A nanobody against a Wallemia rhodanese domain-containing protein

The nanobody covered a patch of helices and loop on its target, a rhodanese domain-containing protein from Wallemia, where hydrophobic side chains lay among polar and charged ones. All structures, and all verdicts on whether binding rose, fell or held, were computed rather than measured.

Target sequence: MNFVQYKDIKPLTEAPTEDKVLIDVREPNEVIQGSIPSSYNLPLSKFEHALDLDDAEFKNLYGFNNPASGNDHKRDSIFFCLSGKRAAIACDLATKRGIKNIHNYQGSYADWLANEQAREQKALD

Starting nanobody: QVQLQESGGGLVQAGGSLRLSCAASGSTLSDGVTTWYRQAPGKQREWVATMLSPDFIEYASSVEGRFTLSRDNAKNTVYLQMNSLKPEDTAVYYCNLIINGRLYWGQGTQVTVSS

Numbering runs sequentially along each chain, without an antibody numbering scheme. Substitutions were always in the binder, and each round was built on and compared with the working design, the best one up to that point.

Round 1 changed glutamate 58 to aspartate and tyrosine 59 to glutamine in CDR2, and glycine 101 to isoleucine in CDR3. Glu58 had lain against target Lys85 and formed a salt bridge with Arg86, Tyr59 had made a backbone hydrogen bond to Lys85, and Gly101 had grazed Gln33, Leu113 and Gln117. According to the prediction, the binder became far worse at holding the target. No reliable pose emerged. The shorter aspartate may have fallen short of Arg86, though any of the substitutions could have been responsible.

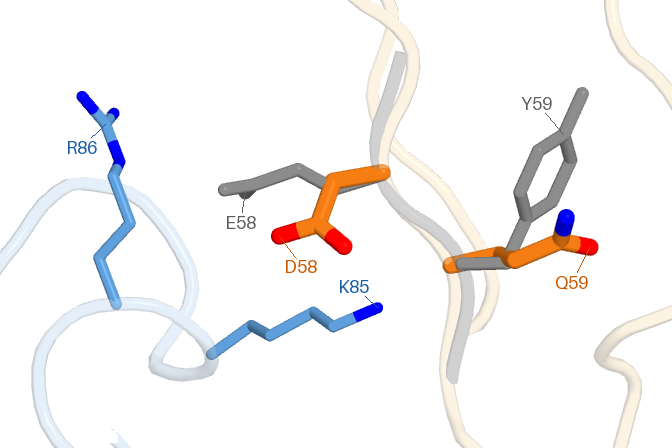
Glutamate 58 to aspartate and tyrosine 59 to glutamine, laid onto the earlier pose by target Lys85 and Arg86, with old side chains gray, new ones orange and target residues blue. Throughout, dashed lines are the polar contacts of just the one model drawn; some don't hold up in repeat predictions, and the text doesn't count them.

Round 2 changed arginine 102 to glycine in CDR3. The arginine had rested on target Gln117 and formed a salt bridge with Glu120. With glycine in place, predicted binding fell sharply. The binder could not be placed with confidence, probably because both the packing and the charge pairing depended on the missing side chain.

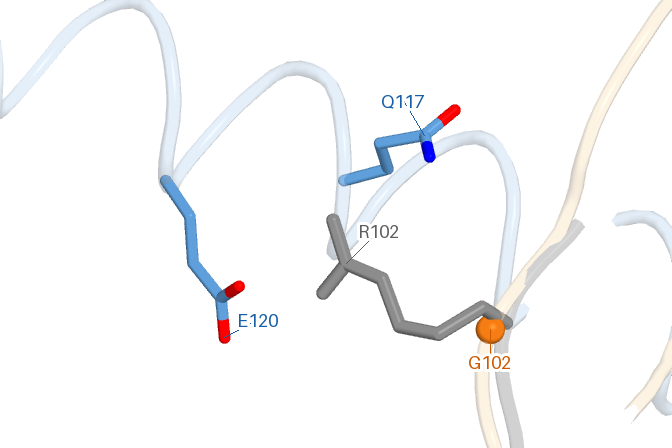
Arginine 102 to glycine, with target Gln117 and Glu120.

Round 3 changed leucine 52 to isoleucine in CDR2, where the leucine had packed against target Arg86. The complex was expected to form more readily, and this became the working design. Ile52 leaned on target Glu30 instead, while the binder's Phe56 settled against Arg86 and its framework Trp47 gained a hydrogen bond to Ser83. Isoleucine branches closer to the backbone, and that shape may have let its neighbors fit better.

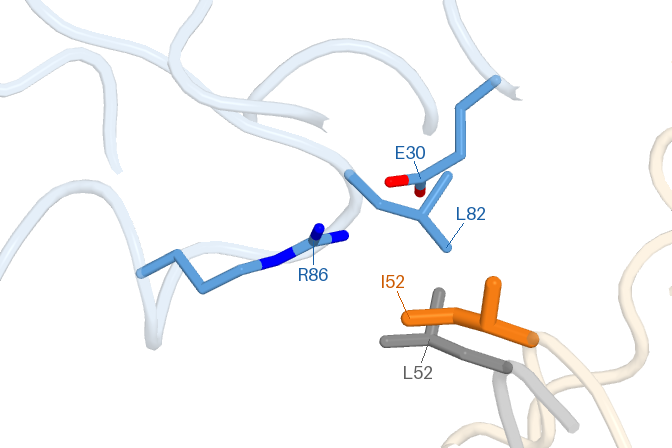
Leucine 52 to isoleucine, with target Glu30, Leu82 and Arg86.

Round 4 changed isoleucine 98 to aspartate, at a CDR3 position that had sat on target Ala110 and Leu113. According to the structural model, this greatly decreased binding. There was no dependable pose. Those hydrophobic target residues offered a carboxylate nothing to replace the water it would have to shed.

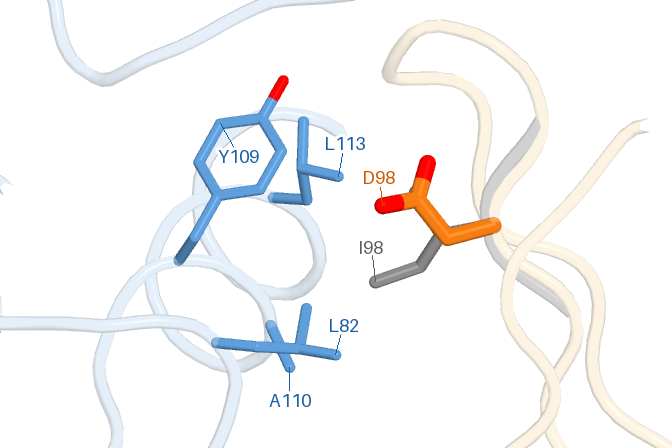
Isoleucine 98 to aspartate, laid onto the earlier pose by target Leu82, Tyr109, Ala110 and Leu113.

Round 5 changed isoleucine 52 to threonine, phenylalanine 56 to leucine and glycine 101 to phenylalanine. Ile52 had contacted target Glu30 and Phe56 had contacted Arg86, while Gly101 had brushed Gln33, Tyr109, Leu113 and Gln117. The prediction made this binder much worse at holding the target. Its position was uncertain, and either reduced packing in CDR2 or a bulky ring in CDR3 could have been the cause.

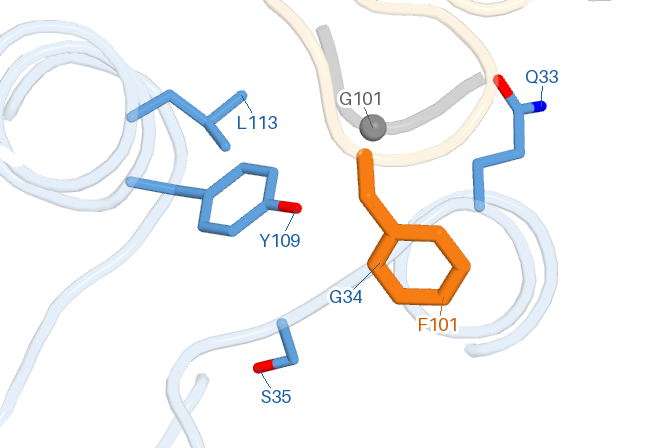
Glycine 101 to phenylalanine, with target Gln33, Gly34, Ser35, Tyr109 and Leu113.

Round 6 changed arginine 102 to phenylalanine, at the position that had met target Gln117 and Glu120. With the ring in place, computed binding dropped steeply. No convincing pose was found. Since neither glycine nor a large neutral side chain could stand in for arginine, the positive charge facing Glu120 probably mattered.

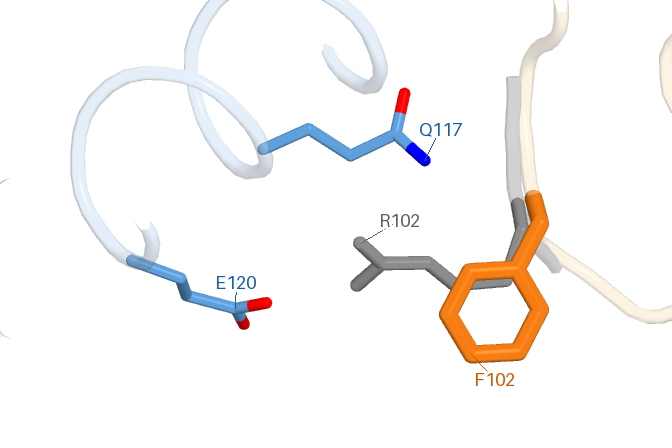
Arginine 102 to phenylalanine, with target Gln117 and Glu120.

Round 7 changed glycine 101 to lysine, where the glycine had only skimmed target Gln33, Tyr109, Leu113 and Gln117. The complex was predicted to form about as readily, and the working design was kept. Lys101 lightly touched the same residues and Gly34, suggesting room for a flexible chain but little to grip. Binder Trp47 lost its hydrogen bond to Ser83, and Glu58 its packing on Lys85, at no evident net cost.

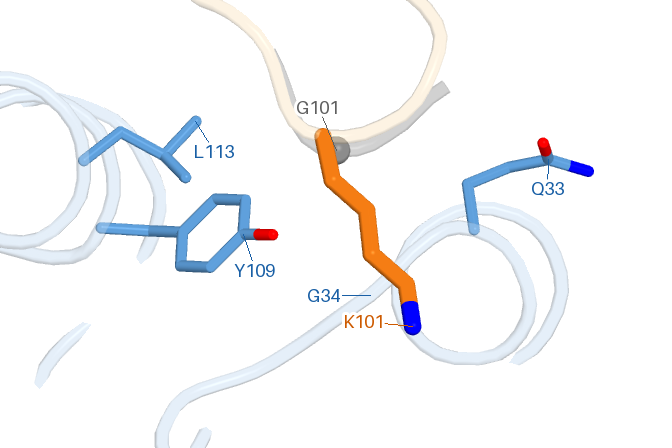
Glycine 101 to lysine, with target Gln33, Gly34, Tyr109 and Leu113.

Round 8 changed valine 33 to tyrosine in CDR1, threonine 50 to arginine in CDR2 and isoleucine 98 to tyrosine. Val33 had rested on target Leu82, Thr50 had hydrogen-bonded to Ser83, and Ile98 had covered Ala110 and Leu113. In the structural model, these substitutions strongly decreased binding. The pose was unreliable. Each new side chain was larger, so crowding was plausible, though it could not be traced to one position.

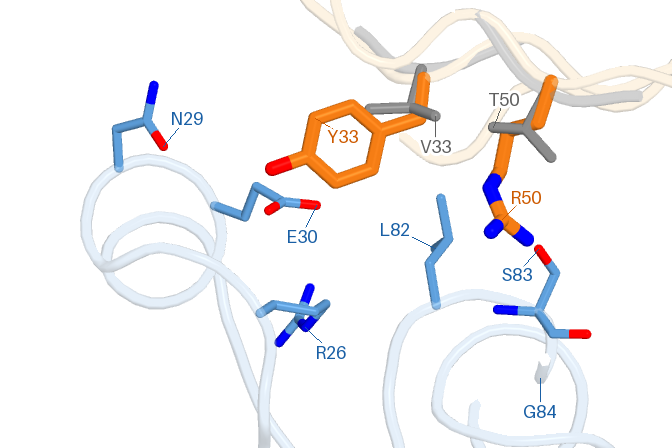
Threonine 50 to arginine and valine 33 to tyrosine, laid onto the earlier pose by target Arg26, Asn29, Glu30, Leu82, Ser83 and Gly84.

Round 9 changed only valine 33 to arginine, opposite target Leu82. According to the prediction, this left the binder far worse at holding the target. Arg33 still packed against Leu82, while binder Trp47 lost its hydrogen bond to Ser83. That bond had also gone in round 7 without apparent harm, so a long, charged side chain on a hydrophobic spot was the likelier problem.

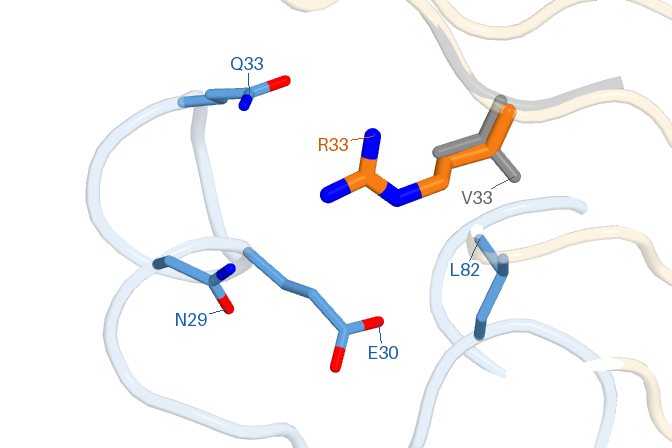
Valine 33 to arginine, with target Asn29, Glu30, Gln33 and Leu82.

Round 10 changed aspartate 31 to threonine in CDR1, tyrosine 59 to histidine and isoleucine 98 to lysine. Asp31 had grazed target Gln33, Tyr59 had made its backbone hydrogen bond to Lys85, and Ile98 had lain on Ala110 and Leu113. With these in place, modelled binding fell a long way. No trustworthy pose resulted. A charge at position 98 was again a suspect, though this time it was not tested alone.

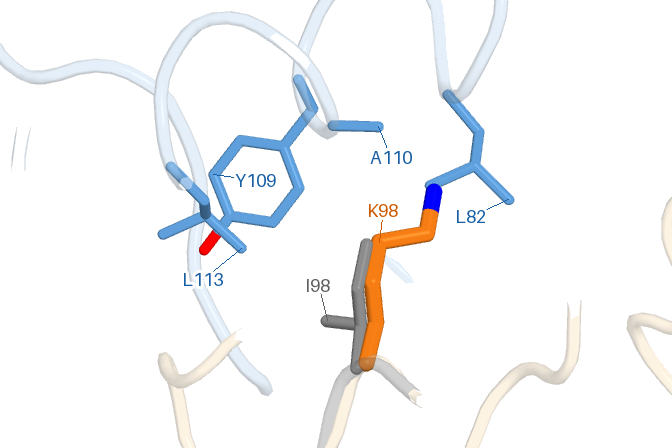
Isoleucine 98 to lysine, laid onto the earlier pose by target Leu82, Tyr109, Ala110 and Leu113.

Round 11 changed isoleucine 52 to leucine, phenylalanine 56 to arginine and, in CDR3, leucine 103 to isoleucine. Ile52 had touched target Glu30 and Phe56 had touched Arg86. Leu103 had packed against Ala110 and Leu113, with a backbone hydrogen bond to Gln117. The complex was expected to form less readily. Ile103 kept those contacts and added Ala114, but Leu52 returned to Arg86, Arg56 brought a like charge close to it, and binder Glu58 stopped packing on Lys85. Repulsion and the reversal of round 3 probably both contributed.

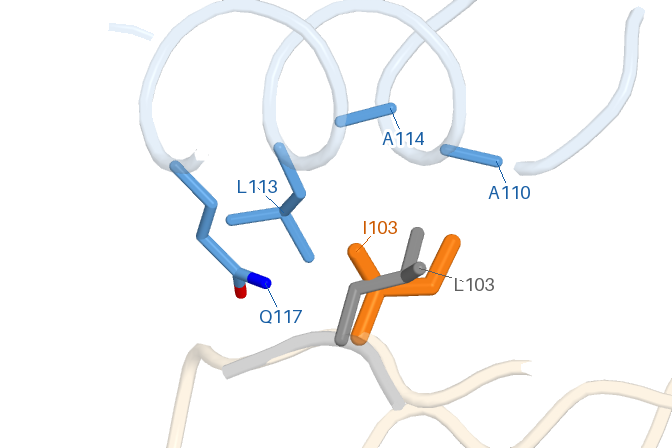
Leucine 103 to isoleucine, with target Ala110, Leu113, Ala114 and Gln117.

Round 12 changed valine 33 to proline, proline 54 to valine in CDR2 and leucine 103 to isoleucine. Val33 had contacted target Leu82, Pro54 had made no lasting contact, and Leu103 had met Ala110, Leu113 and Gln117. According to the structural model, binding increased greatly, and all three substitutions entered the working design. Pro33 stayed on Leu82, Val54 had no steady partner, and Ile103 again added Ala114, while binder Trp47 gave up its hydrogen bond to Ser83. Fuller coverage of the helix or altered loop shapes may have helped, but no substitution could be credited alone.

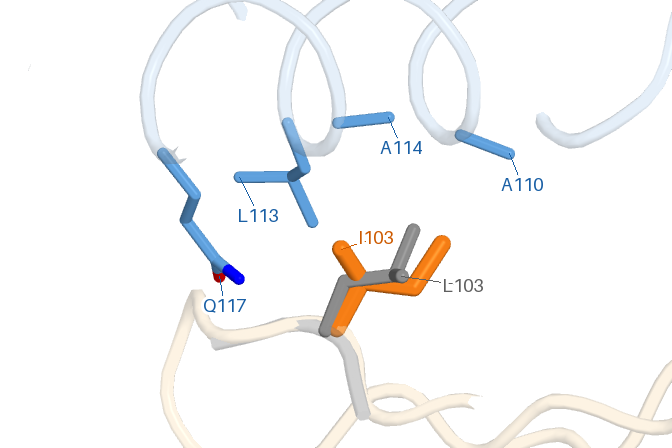
Leucine 103 to isoleucine, beside target Ala110, Leu113, Ala114 and Gln117.

Round 13 changed phenylalanine 56 to methionine, isoleucine 57 to leucine in CDR2 and glycine 101 to lysine. Phe56 had lain on target Arg86, Ile57 had lacked a steady contact, and Gly101 had brushed Gln33, Tyr109, Leu113 and Gln117. The binder was predicted to be no better or worse at holding the target, so the working design stood. Met56 only grazed Glu27, Glu30 and Arg86, Leu57 gained no contact, and binder Glu58 lost its packing on Lys85. Lys101 settled against Gly34, perhaps offsetting small losses.

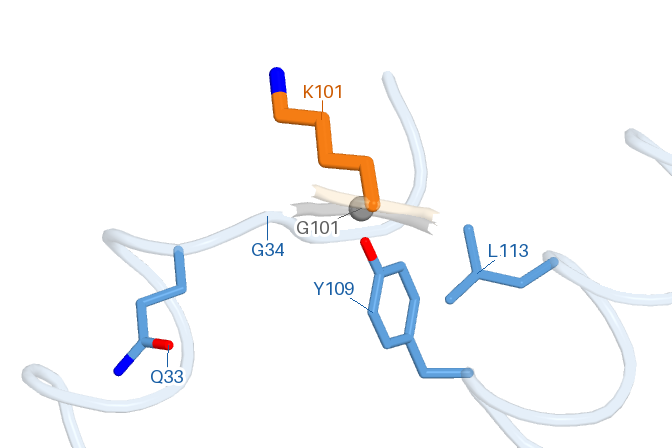
Glycine 101 to lysine, beside target Gln33, Gly34, Tyr109 and Leu113.

Round 14 changed aspartate 31 to asparagine, phenylalanine 56 to isoleucine and isoleucine 103 to leucine. Asp31 had skimmed target Gln33, Phe56 had packed against Arg86, and Ile103 had met Ala110, Leu113, Ala114 and Gln117. With these in place, predicted binding fell. Asn31 still skimmed Gln33, but Ile56 had no steady contact and Leu103 no longer reached Ala114. Either loss of packing could have explained the decline.

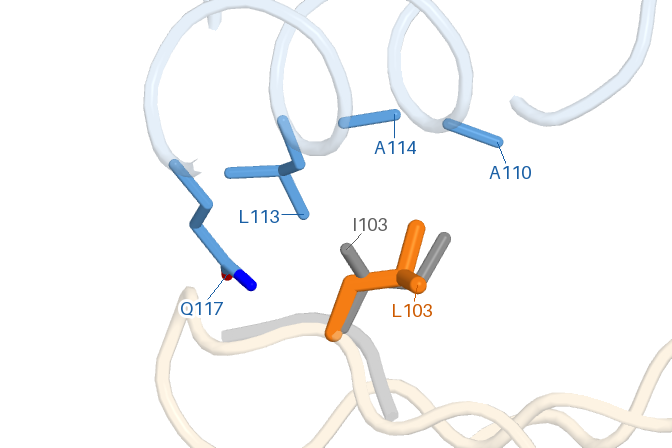
Isoleucine 103 to leucine, with target Ala110, Leu113, Ala114 and Gln117.

Round 15 changed leucine 29 to isoleucine in CDR1, proline 33 to alanine and glycine 101 to lysine. Leu29 had made no lasting contact, Pro33 had rested on target Leu82, and Gly101 had grazed Gln33, Tyr109, Leu113 and Gln117. The complex was expected to form about as readily, and nothing was carried forward. Ile29 gained no contact, Ala33 only brushed Leu82, and Lys101 again lay on Gly34. Proline thus seemed replaceable by another small residue, at least in this combination.

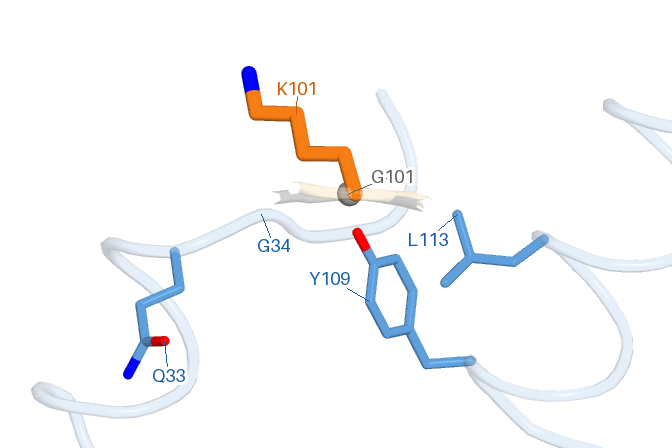
Glycine 101 to lysine, near target Gln33, Gly34, Tyr109 and Leu113.

Round 16 changed glutamate 58 to valine, tyrosine 59 to arginine and glycine 101 to serine. Glu58 had engaged target Lys85 and Arg86, Tyr59 had hydrogen-bonded to Lys85 through the backbone, and Gly101 had made only its light contacts. In the structural model, binding decreased sharply. The binder found no reliable pose. Removing an acid and adding a base beside a positive patch probably suited it poorly, although the effects could not be separated.

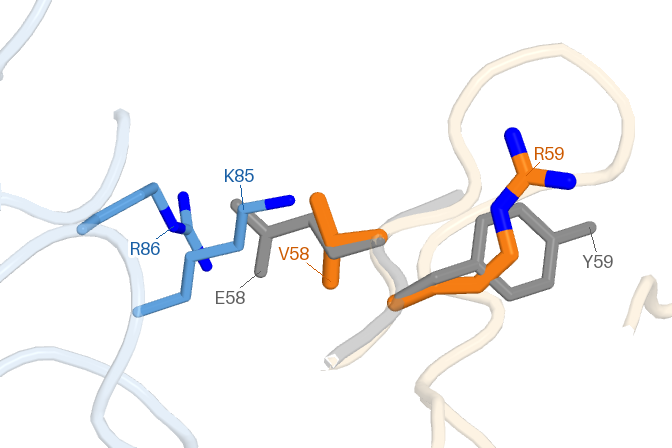
Glutamate 58 to valine and tyrosine 59 to arginine, laid onto the earlier pose by target Lys85 and Arg86.

Round 17 changed isoleucine 103 to glutamate. The isoleucine had covered target Ala110, Leu113 and Ala114, with a backbone hydrogen bond to Gln117. According to the prediction, the binder became far worse at holding the target. Glu103 kept everything except the Ala110 contact, so much of the penalty probably came from placing a charge on a hydrophobic helix face.

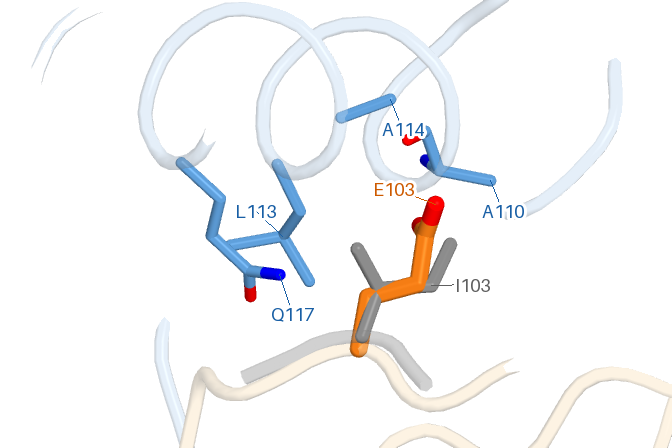
Isoleucine 103 to glutamate, with target Ala110, Leu113, Ala114 and Gln117.

The best design overall came from round 12. It carried valine 33 to proline, leucine 52 to isoleucine, proline 54 to valine and leucine 103 to isoleucine, and was predicted to bind far better than the starting nanobody, with a confidently modelled interface.

Final nanobody: QVQLQESGGGLVQAGGSLRLSCAASGSTLSDGPTTWYRQAPGKQREWVATMISVDFIEYASSVEGRFTLSRDNAKNTVYLQMNSLKPEDTAVYYCNLIINGRIYWGQGTQVTVSS

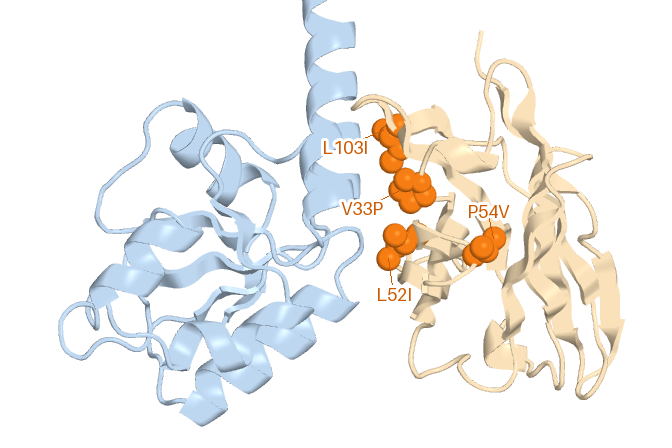
The whole final complex, with the target pale blue, the binder pale orange and side chains that differ from the start as orange spheres.

The predictions favored aliphatic side chains at binder positions 98 and 103, covering target Ala110, Leu113 and Ala114, and a positive arginine at 102 facing Glu120. They favored a small nonpolar residue at 33 against target Leu82, and isoleucine over leucine at 52 beside Glu30. Position 56 carried phenylalanine against Arg86, though methionine was tolerated in one combination.

Around target Ser83, Lys85 and Arg86, the best model kept the binder's Trp47 packing, Thr50 hydrogen bond, Tyr59 backbone hydrogen bond and salt bridges from Glu58 and framework Glu64, although none of these positions was varied alone. Position 101 accepted glycine or lysine. The predictions argued against charges on the hydrophobic spots at 33, 98 and 103, against losing Arg102 and, less conclusively, against disturbing Glu58 and Tyr59 or adding positive charge near target Lys85 and Arg86.